# Fitting a helical minibinder to a YpoC-like domain

A surface crowded with lysine, arginine and glutamate poses an awkward chemical problem. These side chains are flexible and well solvated, so a binder must repay the cost of displacing their water, by pairing with their charged tips or covering their hydrocarbon stems. Here that surface belongs to a YpoC-like domain-containing protein from Bacillaceae, and the sequence used may be just one domain of it.

Target: MDNQLIIPFLEELELEGLNENVDQAISNLLSDWERIKVELEGLYRNRDQKSTLQGMKKGIGLFIQFLYWSNDRQINSKEPILINHLVITPVNLDERLAYILSRPNLFHSYRQLSELMTEQAKQYAKKNIVKKRLNQKG

Starting binder: MEERREEAWELLIRLIRIMDLFDEFQRREIRRFYRNPGNEEEEEEFEEIEEIFSFIDRFLFSIFQALLRLVLQ

Modelled complex:
């Protein structure tokens, strides 16, 4: 089965290719996410649904970039987004991300996106430490 | 001291294995909910289970981060 993501607002995500060191790009991405997360929590508190939807689209874009970059993959804007070949991913990524993409304005979708970001940071940190340990032994 | 740093590395690797086992446990326990999300009773139960699993996951990760600081300083 082809696990191509159905993203009705794909062009709005503003997905970018990696043009710098991957660790620095991910660090910058996570800083951006922290700013967006703070903004979104305020917007949900004020019930500003239009602004929350735009913020969620930005956050989803960051997460997709994080997924690809942490798996040593480049995003090509002319190709579909595929997740079934990614090595490090959050638990149950396909169901959870599909839920978010179908209902991006819901607060539960924001909570799930925030969890996915933290879980991917965990997976990336584990990957890096295992690699560093192997290099020390090797 | 290399011996103390080596012991911290071994603990970190063991913790990573524990975190992976918990990820696998979570996958088995919560996948059924996402297959049928329209049931109100199951949705409430899922939220409670999800909160518990999220707490455990964050706790394990906080220990991982503490060990990481010890081995990288």
């Amino acid at each position: 089965m082809d696990n191509q993501l159905i993203i009705p607002f794909l062009e709005e995500l503003e997905l970018e290719g990696l043009n710098e060191n991957v660790d620095q790009a991910i660090s910058n991405l996570l800083s951006d996410w922290e700013r967006i997360k703070v903004e979104l929590e305020g917007l949900y508190r004020n019930r500003d649904q239009k602004s929350t939807l735009q913020g969620m689209k930005k956050g989803i874009g960051l997460f997709i970039q994080f997924l690809y970059w942490s798996n040593d993959r480049q995003i090509n804007s002319k190709e579909p987004i595929l997740i079934n070949h990614l090595v490090i991913t959050p638990v149950n990524l396909d169901e959870r991300l599909a839920y978010i993409l179908s209902r991006p304005n819901l607060f539960h979708s924001y909570r799930q996106l925030s969890e996915l970001m933290t879980e991917q940071a965990k997976q990336y940190a584990k990957k890096n430490i295992v690699k560093k340990r192997l290099n020390q032994k090797g | 001291m290399e011996e103390r740093r080596e012991e911290a590395w071994e603990l970190l690797i063991r913790l990573i294995r524990i975190m992976d086992l918990f990820d696998e446990f979570q996958r088995r326990e919560i996948r059924r909910f996402y297959r049928n999300p329209g049931n109100e009773e199951e949705e409430e139960e899922f939220e409670e289970i999800e909160e518990i699993f999220s707490f455990i996951d964050r706790f394990l990760f906080s220990i991982f981060q503490a060990l990481l600081r010890l081995v990288l300083q």

The structures and effects that follow come from a structural model and, though likely, have not been verified by experiment.

The 73-residue binder lays two helices against a mostly helical site. At one end, its Trp9, Leu12 and Leu68 gather around the target's Ile129. In the middle, its Asp20, Asp23 and Asp57 pair with the target's Lys122 and Lys126. At the other end, its Tyr34 rests on the target's Glu95 and Arg96, near a loop carrying Val91 and Asn92.

## The loop and the faces of both helices

Trial 1, Q26D, is predicted to impair binding relative to the starting design. The binder's Gln26 only grazes the target's Val91 and Asn92, yet with aspartate the model finds no convincing placement for the binder. Such light contacts do not explain the result, though a new charge near the target's Glu119 may be unwelcome.

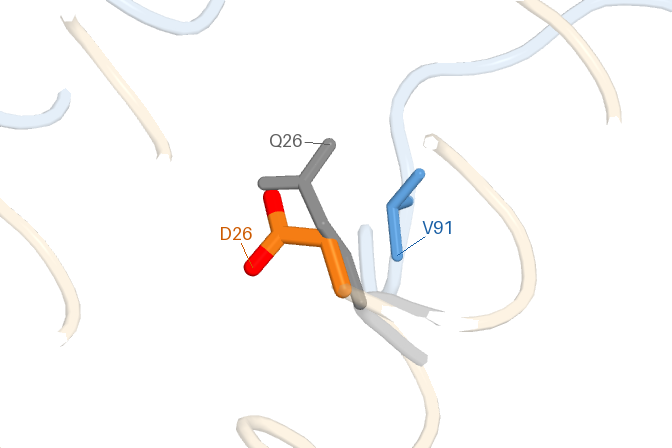
Q26D near the target's Val91, with the variant overlaid on the earlier pose; the old side chain is gray, the new one orange and target residues blue. Dashes in these pictures mark polar contacts in a single prediction; the description keeps to bonds found in a majority of the models.

Trial 2 combines W9G/Y34F/E50R, and predicted binding again suffers. In the starting binder, Trp9 covers the target's Ile129, Lys132, Arg133 and Gln136, while Tyr34 and Glu50 both hydrogen-bond to its Gln112. The variant has no reliable pose. Removing an entire indole is an obvious suspect, but the three substitutions cannot be separated.

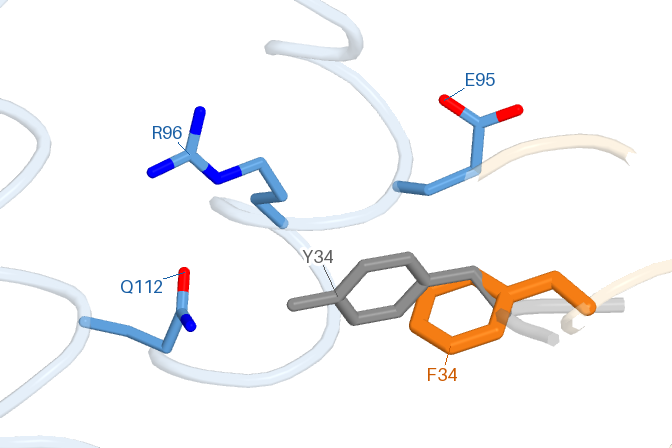
Y34F overlaid on the earlier pose, with the target's Glu95, Arg96 and Gln112.

In trial 3, M19K/D23S/F46Y is predicted to impair binding severely. The binder's Met19 lies against the target's Lys122 and Lys126, and Asp23 forms salt bridges with both, whereas Phe46 hardly reaches the target's His108. No dependable complex emerges. Adding a positive charge while removing a negative one beside two lysines plausibly accounts for this.

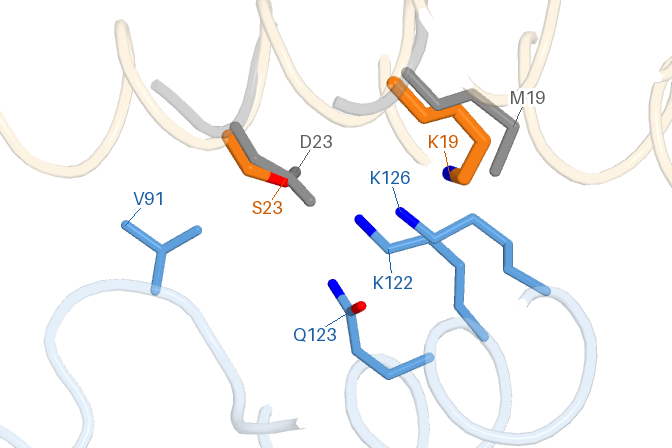
D23S and M19K overlaid on the earlier pose, with the target's Val91, Lys122, Gln123 and Lys126.

## Helix 2 and the stretch from Glu115 to Lys126

Trial 4, D57N/F61Y/V71I, is predicted to improve binding. The binder's Tyr61 keeps the phenylalanine's packing on the target's Lys122 and adds a hydrogen bond to the backbone of Ala121. Asn57 gives up a salt bridge to Lys122, and position 71 makes no lasting contact either way. Elsewhere, the binder's Arg58 gains a hydrogen bond to Thr118, and Asp23 loses its bridge to Lys126. The new hydroxyl is an attractive explanation, but it is not tested alone. All three substitutions carry forward in the best design so far.

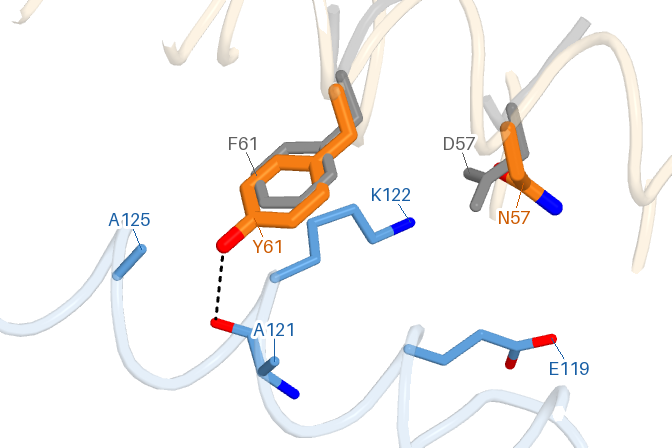
F61Y and D57N beside the target's Glu119, Ala121, Lys122 and Ala125.

With S54Y, trial 5 leaves predicted binding about the same. The binder's Ser54 hydrogen-bonds to the target's Glu115, whereas tyrosine lies across Ser114 and Glu115. The neighbouring Arg58 loses its polar contacts while helix 1 picks up hydrogen bonds, so gains and losses may cancel. Serine stays.

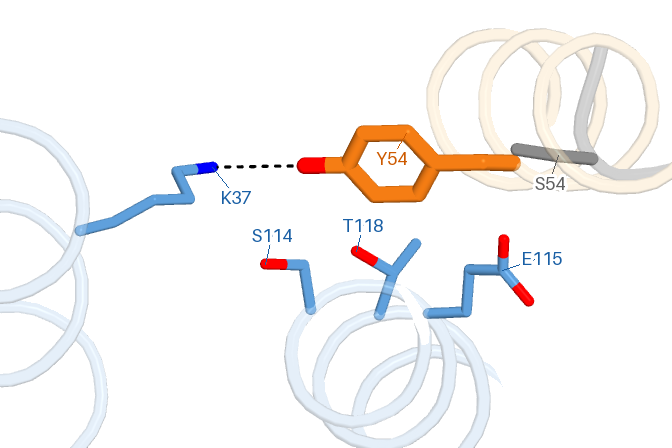
S54Y with the target's Lys37, Ser114, Glu115 and Thr118.

Trial 6, R58K, also makes no appreciable difference to predicted binding. The binder's arginine bridges to the target's Glu115 and both hydrogen-bonds to and leans on Thr118, while lysine merely brushes Glu115. Those particular contacts seem dispensable, although the substitution is not kept.

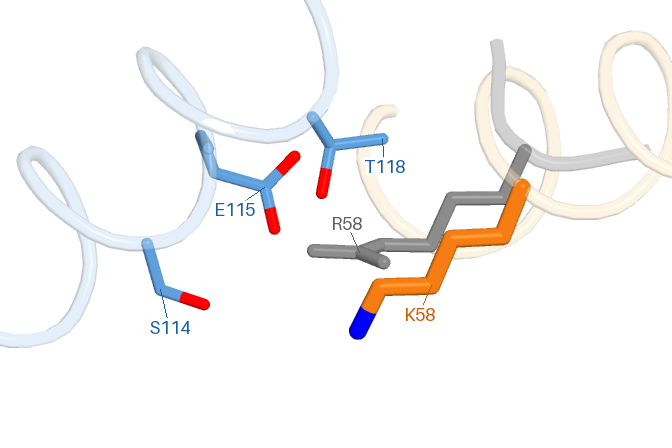
R58K near the target's Ser114, Glu115 and Thr118.

R58N, in trial 7, is predicted to impair binding. Asparagine also forfeits the arginine's contacts, retaining only a faint touch on the target's Thr118. Since lysine is tolerated, a long, positive side chain near Glu115 may matter more than any fixed bond. Arg58 remains.

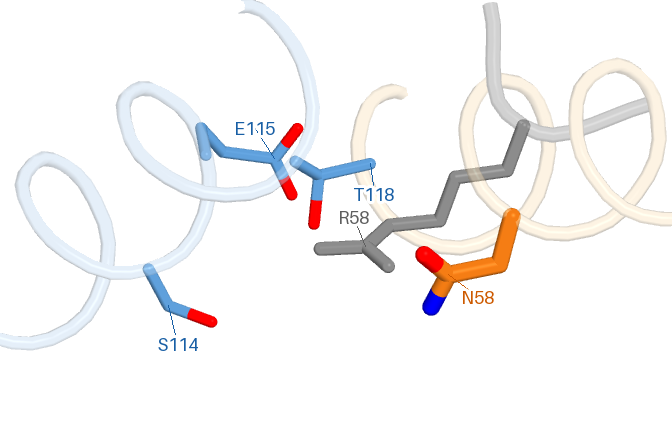
R58N near the target's Ser114, Glu115 and Thr118.

Trial 8 brings I16W/D23N/Y61R and a large predicted loss of binding. All three positions face the target's lysines: Ile16 rests on Lys126, Asp23 pairs with Lys122, and Tyr61 covers Lys122. The model cannot place the variant with confidence. Crowding by tryptophan, loss of the acid and repulsion of the arginine could each contribute.

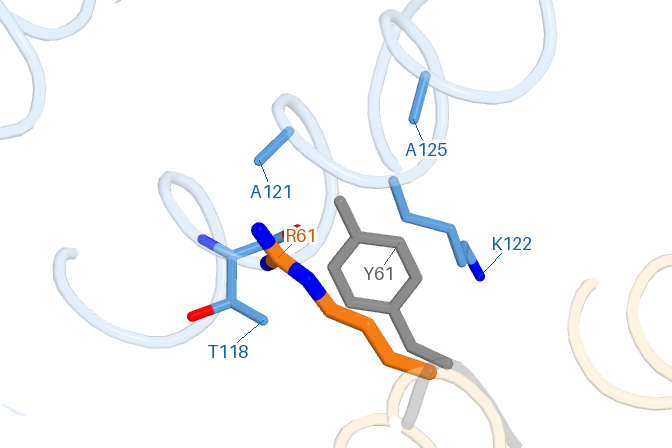
Y61R overlaid on the earlier pose, with the target's Thr118, Ala121, Lys122 and Ala125.

For D23E, trial 9, predicted binding is essentially unchanged. Glutamate preserves the aspartate's contacts with the target's Val91, Lys122 and Gln123 and also reaches Lys126, while the binder's Arg58 loses its hydrogen bond to Thr118. Either acid seems to serve, and an extra salt bridge need not bring a net gain. Asp23 is retained.

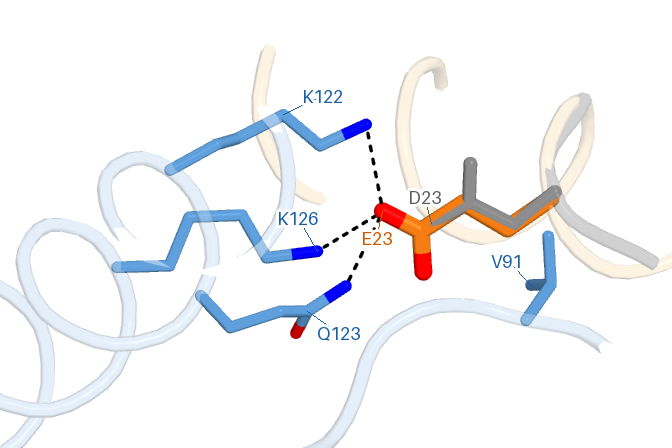
D23E among the target's Val91, Lys122, Gln123 and Lys126.

In trial 10, S54G is predicted to improve binding. Glycine surrenders the serine's hydrogen bond and packing with the target's Glu115, and the binder's Arg58 lets go of Thr118. The contacts offer no explanation, and glycine normally costs helix stability. Nor is it simply a matter of size, since tyrosine did as well as serine. Gly54 joins the best design so far.

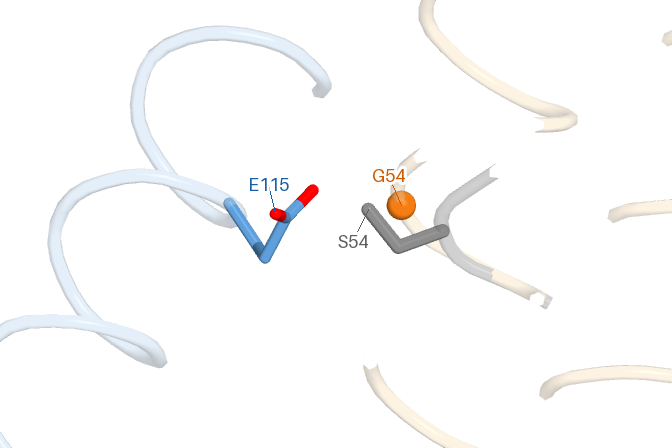
S54G opposite the target's Glu115.

## The Ile129 patch and the Glu115 flank

Trial 11, W9Q, is predicted to impair binding. The binder's Trp9 spreads over the target's Ile129, Arg133 and Gln136 and hydrogen-bonds to the last, whereas glutamine holds no persistent contact. Despite some gains along helix 1, the binder's Glu6, Leu68 and Leu72 also lose contacts with Arg133, Ile129 and Lys132, respectively. The broad indole appears to hold this end together, and it stays.

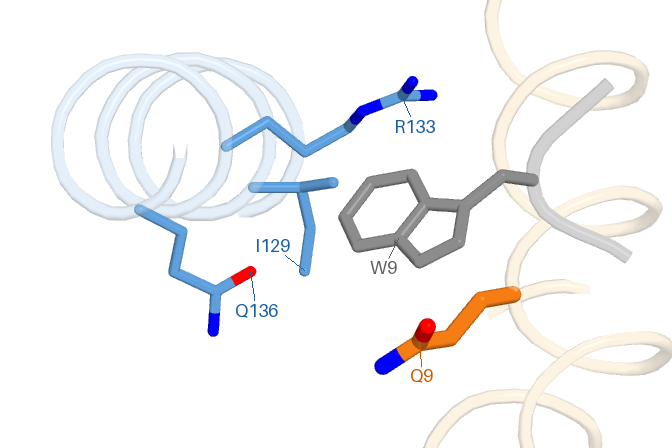
W9Q with the target's Ile129, Arg133 and Gln136.

Predicted binding also falls with G54K in trial 12. Lysine opposite the target's Glu115 looks complementary, but it only lies against that residue, without a salt bridge. Along helix 2, the binder's Glu50, Tyr61 and Leu72 lose contacts with His108, Ala121 and Lys132, respectively, suggesting that the helix sits less comfortably. Glycine is kept.

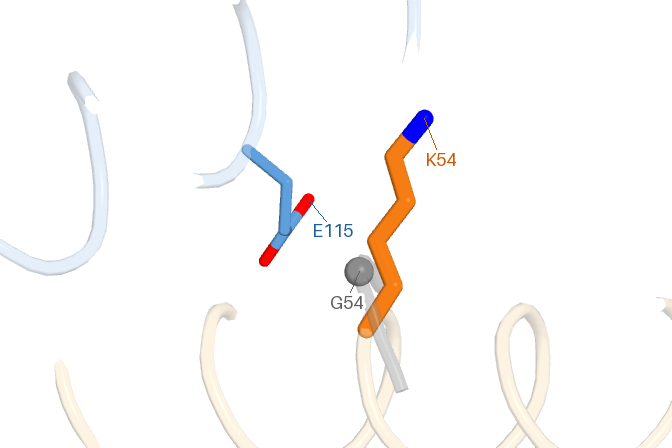
G54K opposite the target's Glu115.

Trial 13, E50H/E51D/G54R, is likewise predicted to impair binding. The binder's Arg54 does bridge to the target's Glu115, but it also approaches the positive Arg111. His50 keeps the glutamate's hydrogen bond to Gln112 and loses that to His108, while Asp51 preserves the bridge to Arg111 but not the packing. Repulsion may offset the new pairing, though the blame cannot be apportioned. None of the three is kept.

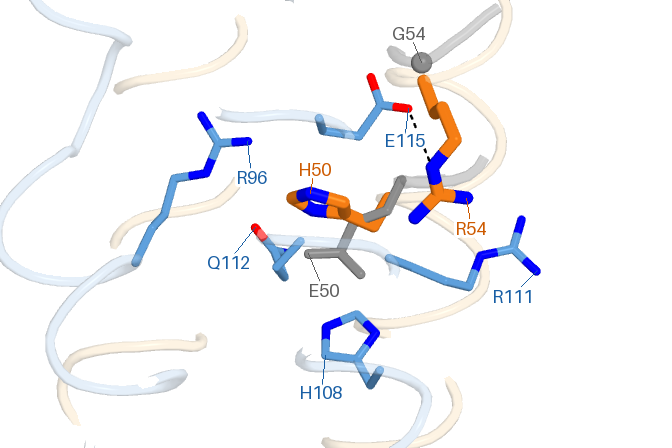
E50H and G54R with the target's Arg96, His108, Arg111, Gln112 and Glu115.

## Arg96 and the rim of the site

Trial 14, I30Y, is predicted to improve binding greatly. The binder's Ile30 touches the target's Asn92, whereas tyrosine lies against Arg96. The neighbouring Tyr34 gains packing on Arg96 and a hydrogen bond to Gln112, and Asp23 regains its bridge to Lys126. Aromatic rings suit arginine, offering a flat face to both its stem and its guanidinium group, which probably underlies the gain. Tyr30 is carried forward.

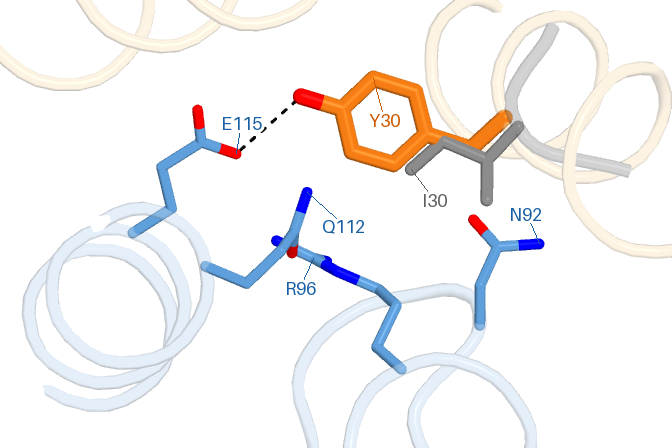
I30Y with the target's Asn92, Arg96, Gln112 and Glu115.

With M19S/E48R/E50R in trial 15, binding is predicted to improve further. Where methionine only packed on the target's Lys122 and Lys126, the binder's Ser19 hydrogen-bonds to both. Arg50 keeps a hydrogen bond to His108, drops the one to Gln112 and lies along Glu115, whose charge it complements. Position 48 has no regular target partner before or after. The three share the credit and enter the best design so far. E50R also appeared in trial 2, a reminder that a combination's outcome says little about each member.

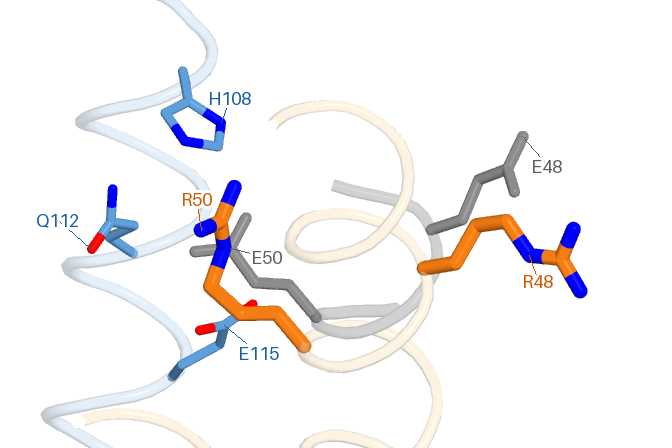
E50R and E48R, shown with the target's His108, Gln112 and Glu115.

Trial 16, W9F/F22E/Y34Q, is predicted to impair binding. The binder's Phe9 still covers the target's Lys132 and Arg133 but no longer reaches Gln136. Gln34 hydrogen-bonds to Asn92 and Glu95 yet abandons the tyrosine's packing on Arg96, and Glu22 loses the phenylalanine's glancing contact with Lys122. The new hydrogen bonds may be poor compensation for lost aromatic surface, and the variant is set aside.

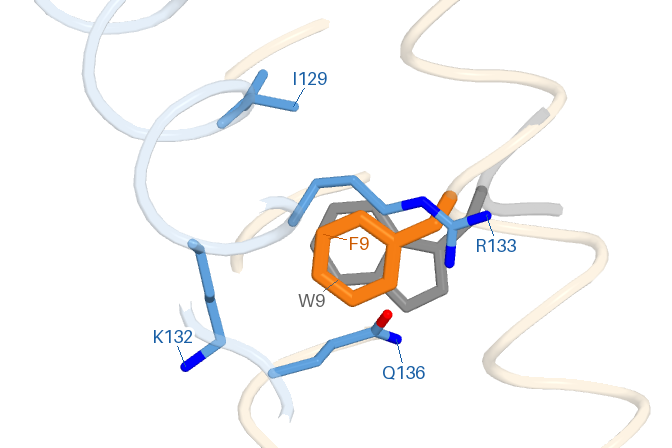
W9F with the target's Ile129, Lys132, Arg133 and Gln136.

R31L/Y34N/L60V, trial 17, also lowers predicted binding. The binder's Tyr34 covers the target's Asn92, Glu95 and Arg96, while asparagine scarcely reaches Asn92. Leu31 loses the arginine's light touch on Asn92, and Val60 still packs on Lys122 as leucine did. Position 34 shows the largest loss of contact and is the likeliest cause, though it is never changed alone.

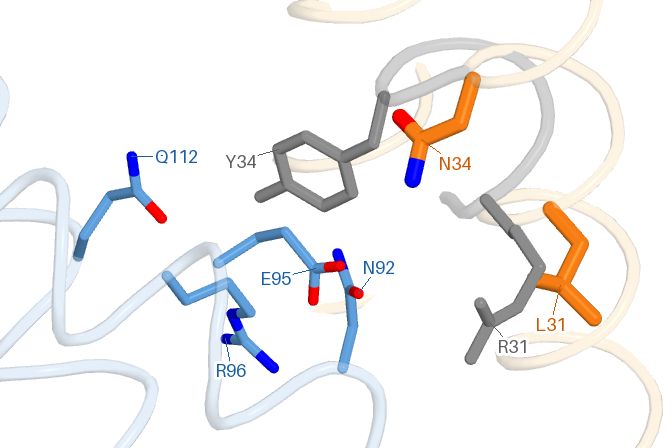
Y34N and R31L near the target's Asn92, Glu95, Arg96 and Gln112.

## The whole interface

The best design overall is that of trial 15, carrying M19S/I30Y/E48R/E50R/S54G/D57N/F61Y/V71I. It has a confidently modelled interface and is predicted to bind far better than the starting design.

Final binder: MEERREEAWELLIRLIRISDLFDEFQRREYRRFYRNPGNEEEEEEFERIREIFGFINRFLYSIFQALLRLILQ

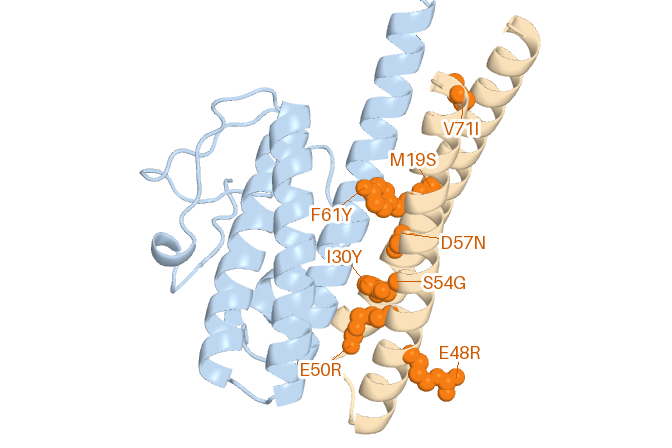
The final complex, with the target pale blue, the binder pale orange and side chains that differ from the start as orange spheres.

The predictions favor large aromatic side chains at both ends of the binder's interface. Tyr30 on the target's Arg96 has the clearest support, with Tyr34 beside it. At the other end, Trp9 covers Lys132, Arg133 and Gln136, while the binder's Leu12, Ile16, Phe64 and Leu68 enclose Ile129.

In the middle, the target's Lys122 and Lys126 appear to want acids and hydrogen-bond acceptors at their tips, as the binder's Asp20, Asp23, Ser19 and Asn57 provide, and rings such as Tyr61 and Phe64 along their stems. Either acid works at position 23 in the model. Facing the target's Glu115, the predictions favor glycine at binder position 54 and arginine or lysine at 58, with Arg50 supported only in combination.

They argue against aspartate at binder position 26, glutamine at 9, lysine at 54 and asparagine at 58. With less certainty, because the changes came in groups, they also discourage replacing Tyr34, neutralizing Asp23 or putting positive charge against the target's two central lysines.